User: The target is Anaphase-promoting complex subunit 10 from Saccharomycetales: MSEKPTFTEGLEEVEELGLTDLGSLAHWSVSSHKTGCGVEALRSDDHQLFWQSDGPQPHHLDIHFSKRVSIERVSIYTDYELDESYTPSKIKILAGSGYHDLLEVTEVDLDEPQGWTHLVLDGLREDGVLKTYLLRLLIPANHQHGKDTHLRAVKVYGPRKHMVMDDSIFTFTTPQMFSEQVIR

The starting design is a 72-residue minibinder: SDIDMSKYFFNRVRVYQPGKPYPTYVYPLYNDDGSKAYRIVIERDEVGGRSRFIYRIRDADGRLIYYREEIQ

Folding the sequences together gives this model.
């Protein structure tokens, strides 16, 4: 591709915005998986790797934080050209404190995707963030009426991180990180 | 159809998909008790060098109850 990707084609805008990758702060689990194609693929930067479900629909990925976090963006890597009927056609985002109180936040339809799909949660309130302990990606349907699903990567981002260590060196600046982590 | 947005809780999400130059705006509307009410989806593409806006509304059962195209 000869043109720089837009917001829809990569992670370059995440770097420019300085969003915080929250993935390492969570326990990741899936509803089912084929041996060798488990949850670890979702955290890999090698997009040839994938999680493959091995169970009944709907399938799900759970991202469970030990503390309540603010989530600004969820990015999902799929490849319809490689995965065909294993490619999700619909994904639901659920959030809650635990499995018993999950509520649907949104639902998106995927149109033969190849690359990153970005779900930007900027309209929830003036601050535009989702606050939760548990994030679930629920996959009720695939393209071509497929049964088992593939996801090749998932990123979960919080608001821009302030460098507290920089501020702690010299104390007259009010730490902006608390207001930016909450107000968005 | 005429939906009074002020009656509902909703979470606007912008969805950027690969190969699509414009985001999809998704408005999932919820009743006060947390149950689903409607889902509004607004898409934009280009036809003949002009923008086309596509409006879809689905009810709680996922049934399409409103469809409109508007060319800028």
């Amino acid at each position: 591709m000869s043109e720089k990707p837009t917001f829809t084609e990569g992670l370059e805008e995440v770097e420019e915005l300085g969003l915080t990758d929250l993935g390492s702060l969570a326990h990741w689990s899936v509803s089912s998986h084929k041996t060798g194609c488990g949850v670890e693929a979702l955290r890999s930067d090698d997009h040839q790797l994938f999680w493959q479900s091995d169970g009944p629909q709907p399938h799900h990925l759970d991202i469970h934080f030990s503390k309540r976090v603010s989530i600004e963006r969820v990015s999902i890597y799929t490849d319809y050209e490689l995965d065909e009927s294993y490619t999700p056609s619909k994904i639901k985002i659920l959030a809650g404190s635990g499995y018993h109180d999950l509520l649907e936040v949104t639902e998106v339809d995927l149109d033969e995707p190849q690359g990153w799909t970005h779900l930007v949660l900027d309209g929830l309130r003036e601050d535009g963030v989702l606050k939760t302990y548990l994030l679930r990606l629920l996959i009720p349907a695939n393209h071509q009426h497929g049964k088992d699903t593939h996801l090749r990567a998932v990123k979960v981002y919080g608001p821009r991180k302030h460098m507290v260590m920089d501020d702690s060196i010299f104390t007259f600046t009010t730490p902006q990180m608390f207001s930016e982590q909450v107000i968005r | 159809s005429d939906i009074d947005m002020s009656k509902y809780f909703f979470n606007r999400v912008r969805v950027y998909q690969p190969g699509k130059p414009y985001p999809t705006y998704v408005y999932p509307l919820y009743n006060d008790d947390g149950s689903k009410a409607y889902r509004i989806v607004i898409e934009r593409d280009e036809v003949g060098g002009r923008s086309r806006f596509i409006y879809r509304i689905r009810d709680a059962d996922g049934r399409l109850i409103y469809y409109r195209e508007e060319i800028q």

How does it sit on the target?

Advisor: The structures and effects described here are computed, not measured by experiment. The binder's first strand runs along a target strand, with binder R14 and Y16 making backbone hydrogen bonds to target V120 and H118. Binder V13 and V15 rest against target L119, and the following loop reaches target D109 through W116. Binder R12, R14, K20, K36 and R39 form salt bridges with acidic target residues.

User: Does K20R weaken or strengthen binding to the target?

Advisor: Neither; predicted binding is steady. In this binder loop, arginine keeps lysine's salt bridge to target D111 but no longer packs against it, and the pose shifts. Either positive side chain seems to serve. The starting design remains the current lead.

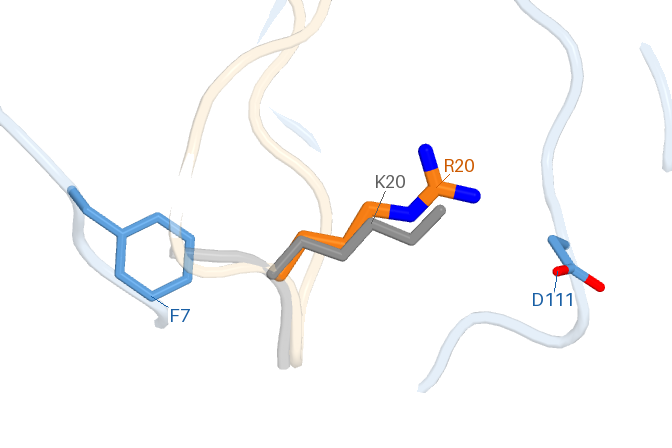
K20R near target F7 and D111, with the old binder laid onto the new pose, the old side chain gray, the new one orange and target residues blue. The close-ups each come from a single predicted structure, whose polar contacts are dashed; only those that persist from model to model count as bonds in the text.

User: If the binder carried N11T, would its binding get stronger?

Advisor: No, it is predicted to stay about the same. N11, on the binder's first strand, lies against target L124, whereas threonine only grazes target V105 in a shifted pose. That packing appears dispensable.

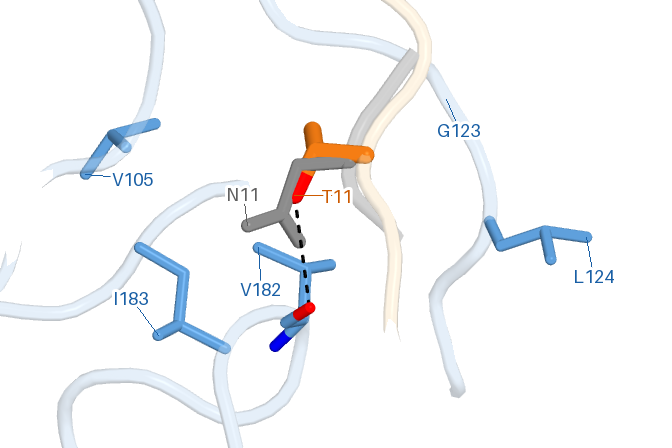
N11T with target V105, G123, L124, V182 and I183.

User: What happens to binding if we go with R14W and Q17R?

Advisor: Predicted binding gets far weaker. Binder R14 pairs with target V120 and D122, while Q17, in the binder's loop, hydrogen-bonds to the backbone of target D109 and D111. The variant cannot be placed reliably, so its contacts are unknown, and this step cannot separate the two mutations.

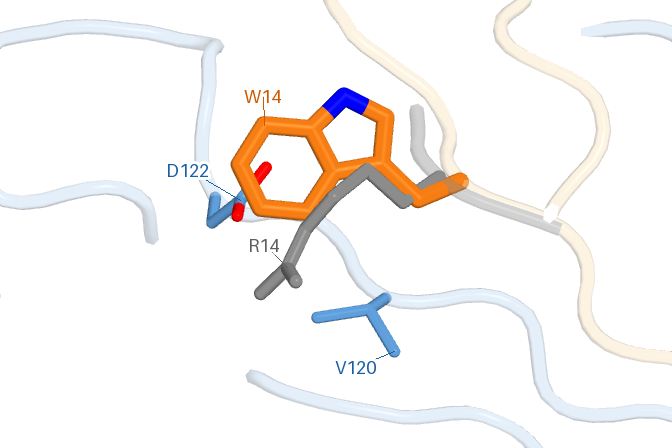
R14W near target V120 and D122, with the variant laid onto the earlier design's pose.

User: Does P18L strengthen or weaken the complex?

Advisor: It does neither in the predictions. The binder's loop proline nestles against target P113 through W116. Leucine instead meets target P5 and E9 and makes a backbone hydrogen bond to W116, while the pose shifts and binder Q17 loses its hydrogen bonds. The gains and losses may cancel.

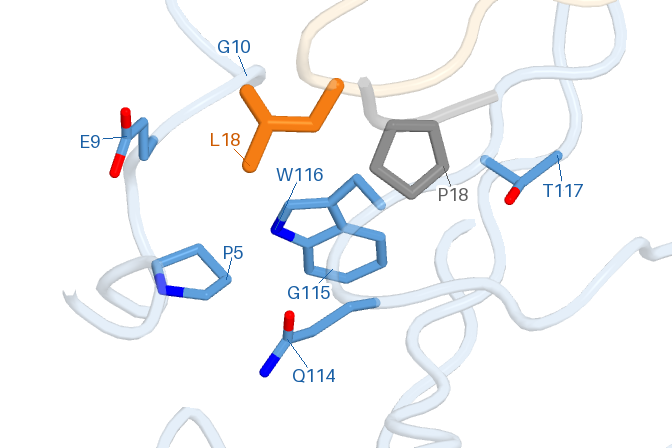
P18L with target P5, E9, Q114, G115 and W116.

User: Is binding preserved in the V26A variant?

Advisor: Yes, it is essentially preserved, as modelled. This valine on the binder's second strand only brushes target T106 and E107, and alanine still brushes T106. Although the pose moves, there seems little to lose here.

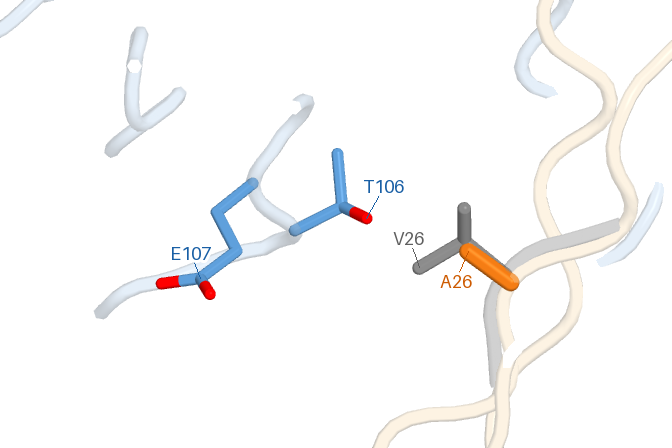
V26A beside target T106 and E107.

User: What does F10V do to the binder's affinity?

Advisor: It raises predicted affinity, and this variant becomes the current lead. The contacts hardly explain why: phenylalanine has no stable target partner, and valine just skims target G123 in a shifted pose. Valine's branched side chain favors strands, so it may steady the binder's first strand.

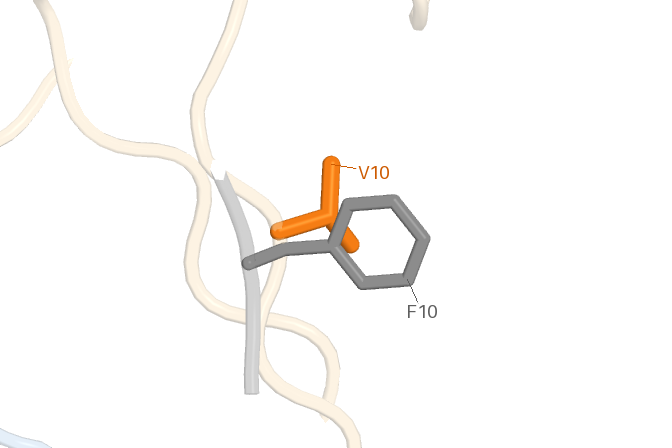
F10V, with no target residue close enough to be drawn.

User: Does adding R12K weaken or strengthen binding?

Advisor: Neither; computed binding holds level, and binder R12 stays. On the first strand, lysine keeps the backbone hydrogen bond and packing with target G123 but loses the salt bridge to D122. Binder F9 gains contact with target R125, which may compensate.

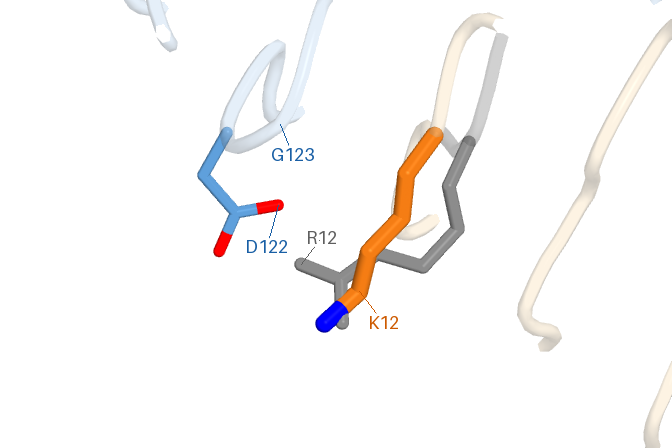
R12K beside target D122 and G123.

User: If the current lead carried V10S, would binding get stronger?

Advisor: No, it is expected to weaken instead. Both residues barely reach target G123, so the contacts offer no explanation. Serine is less hydrophobic and less inclined to form strands than valine, which fits a role in supporting the binder's own structure.

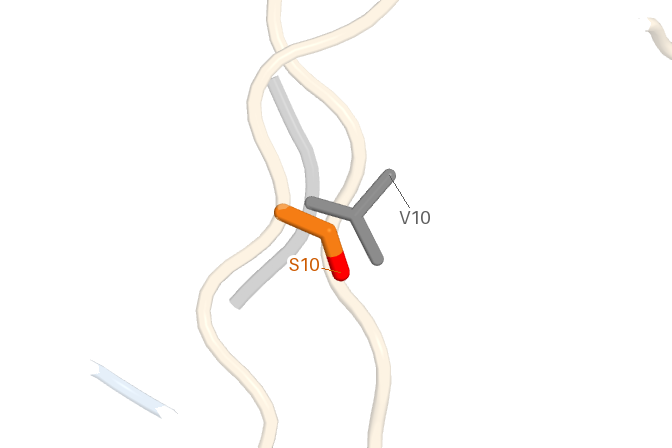
V10S, with no target residue near enough to show.

User: What happens with R14N and G34I together?

Advisor: Modelled binding gets weaker. Asparagine keeps the backbone hydrogen bond to target V120 but gives up arginine's packing there and its salt bridge to target D122. The pose shifts, and binder R12 also loses that acidic partner, though binder R39 gains target E104. Binder loop position 34 makes no lasting target contact either way, but replacing glycine could strain the loop, so either mutation may be responsible.

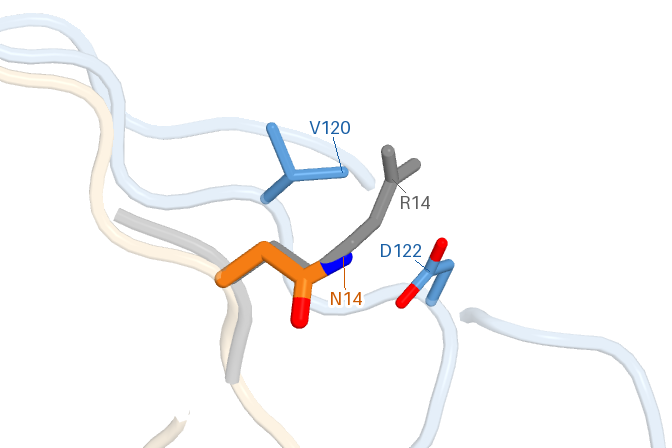
R14N beside target V120 and D122.

User: Does V13T strengthen or weaken the complex?

Advisor: It strengthens the predicted complex and joins F10V in the current lead. This first-strand valine lies against target T106, L119 and L121. Threonine has a similar shape, keeps the T106 and L121 contacts and adds a hydrogen bond to T106. That polar pairing plausibly outweighs the lost L119 contact.

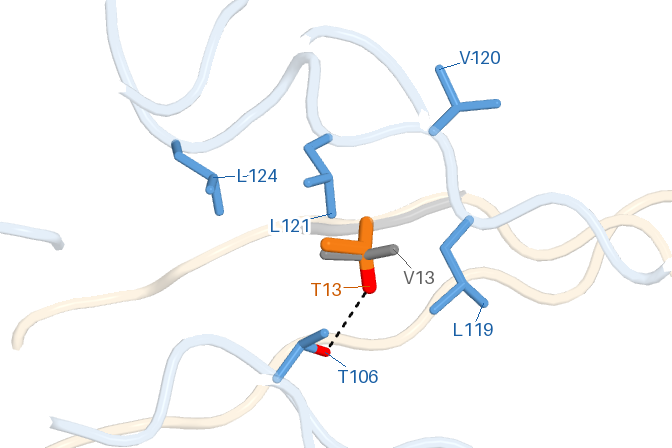
V13T with target T106, L119 and L121.

User: Is binding preserved with P18A?

Advisor: Yes, predicted binding is essentially unchanged, and the proline stays. Of proline's packing along the target loop, alanine retains only G115, but it adds a backbone hydrogen bond to target W116. This may offset the losses, which include binder Q17's bond to target D109.

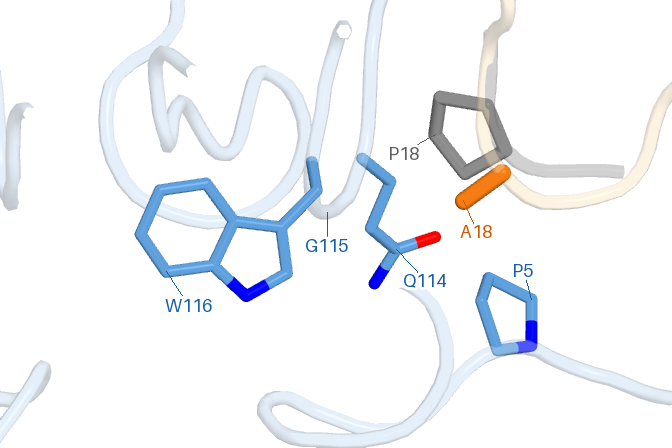
P18A near target P5, Q114, G115 and W116, with the old binder laid onto the new pose.

User: What does K36E do to affinity?

Advisor: It lowers predicted affinity sharply. In the current lead, this loop lysine forms salt bridges with target E104 and E107. Glutamate puts a negative charge beside both, probably turning attraction into repulsion. The pose shifts, and binder R39 loses its hydrogen bond to the backbone of target E107.

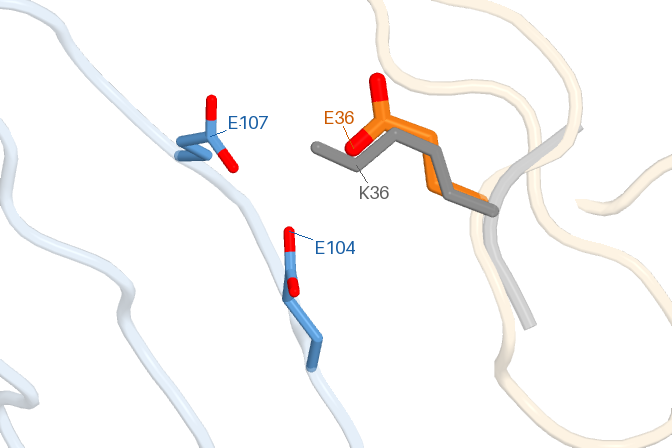
K36E near target E104 and E107, with the old binder laid onto the new pose.

User: Do R14W and P18H together weaken or strengthen binding?

Advisor: Neither; modelled binding is steady, and the current lead stands. Tryptophan keeps only the backbone hydrogen bond to target V120. Histidine, like leucine earlier, meets target P5 and E9 and bonds to the W116 backbone, while binder Q17 loses its hydrogen bonds in the shifted pose. Since R14W is tolerated here, suspicion for the earlier large drop falls on Q17R, although the backgrounds differ and neither mutation is tested alone.

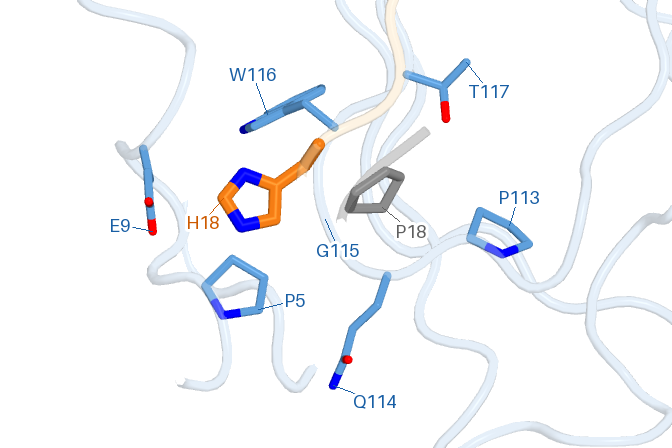
P18H with target P5, E9 and P113 through T117.

User: If the binder carried V15T, would binding get stronger?

Advisor: No, it is predicted to weaken. Both side chains sit on the first strand against target V108 and L119, but threonine gains no hydrogen bond to the target, and binder R12 loses its salt bridge to target D122. Unlike at binder position 13, the hydroxyl probably pays the cost of leaving water without finding a partner.

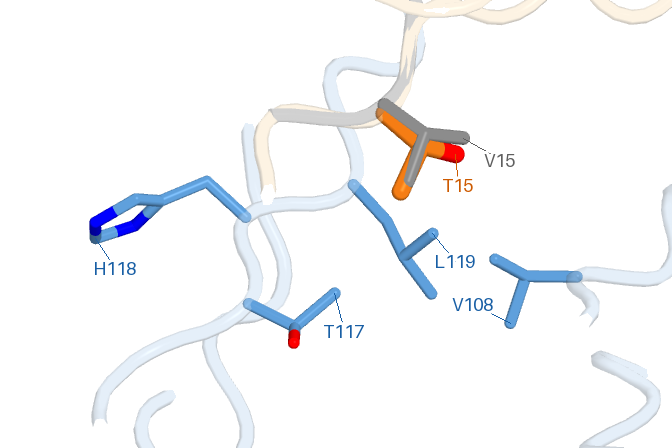
V15T with target V108, T117, H118 and L119.

User: What happens to binding if we go with F9N and Y30F?

Advisor: Predicted binding improves, and both mutations enter the current lead. On the binder's second strand, phenylalanine keeps tyrosine's packing against target E104 and V105 but drops its hydrogen bonds to them. Position 9, on the binder's first strand, has no consistent target contact before or after. The contacts do not explain the gain, and neither mutation can take the credit alone.

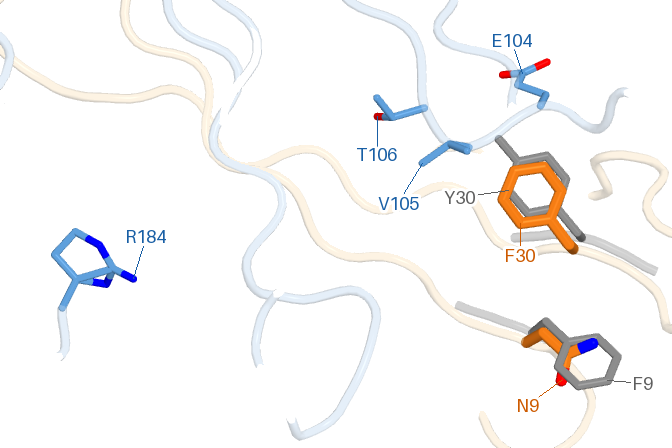
Y30F and F9N with target E104, V105, T106 and R184.

User: Which design ranks best overall?

Advisor: The one carrying F9N, F10V, V13T and Y30F, which has a confidently modelled interface and is predicted to bind far better than the start. Its sequence is: SDIDMSKYNVNRTRVYQPGKPYPTYVYPLFNDDGSKAYRIVIERDEVGGRSRFIYRIRDADGRLIYYREEIQ

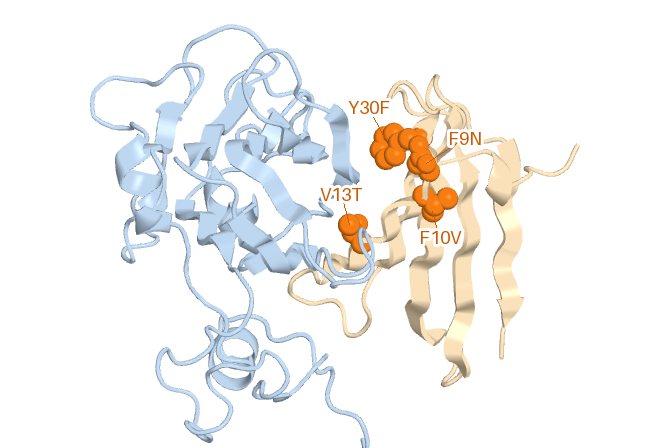
The whole final complex, with the target pale blue, the binder pale orange and side chains that differ from the start as orange spheres.

User: What does this target want from a binder?

Advisor: The predictions favor a strand whose backbone pairs with target G123, V120 and H118 through binder positions 12, 14 and 16. Along it, they prefer threonine at 13 facing target T106, hydrophobic valine at 15 against target V108 and L119, and valine at 10, perhaps for structural support. Phenylalanine at binder position 30 suits target E104 and V105, at least alongside binder N9.

They also favor positive side chains facing the target's acidic residues, most clearly binder K36 near target E104 and E107. Binder positions 11, 12, 18, 20 and 26 tolerate the substitutions tried. The predictions argue against a negative charge at binder position 36, serine at 10, an unpartnered hydroxyl at 15, and combining R14W with Q17R or R14N with G34I.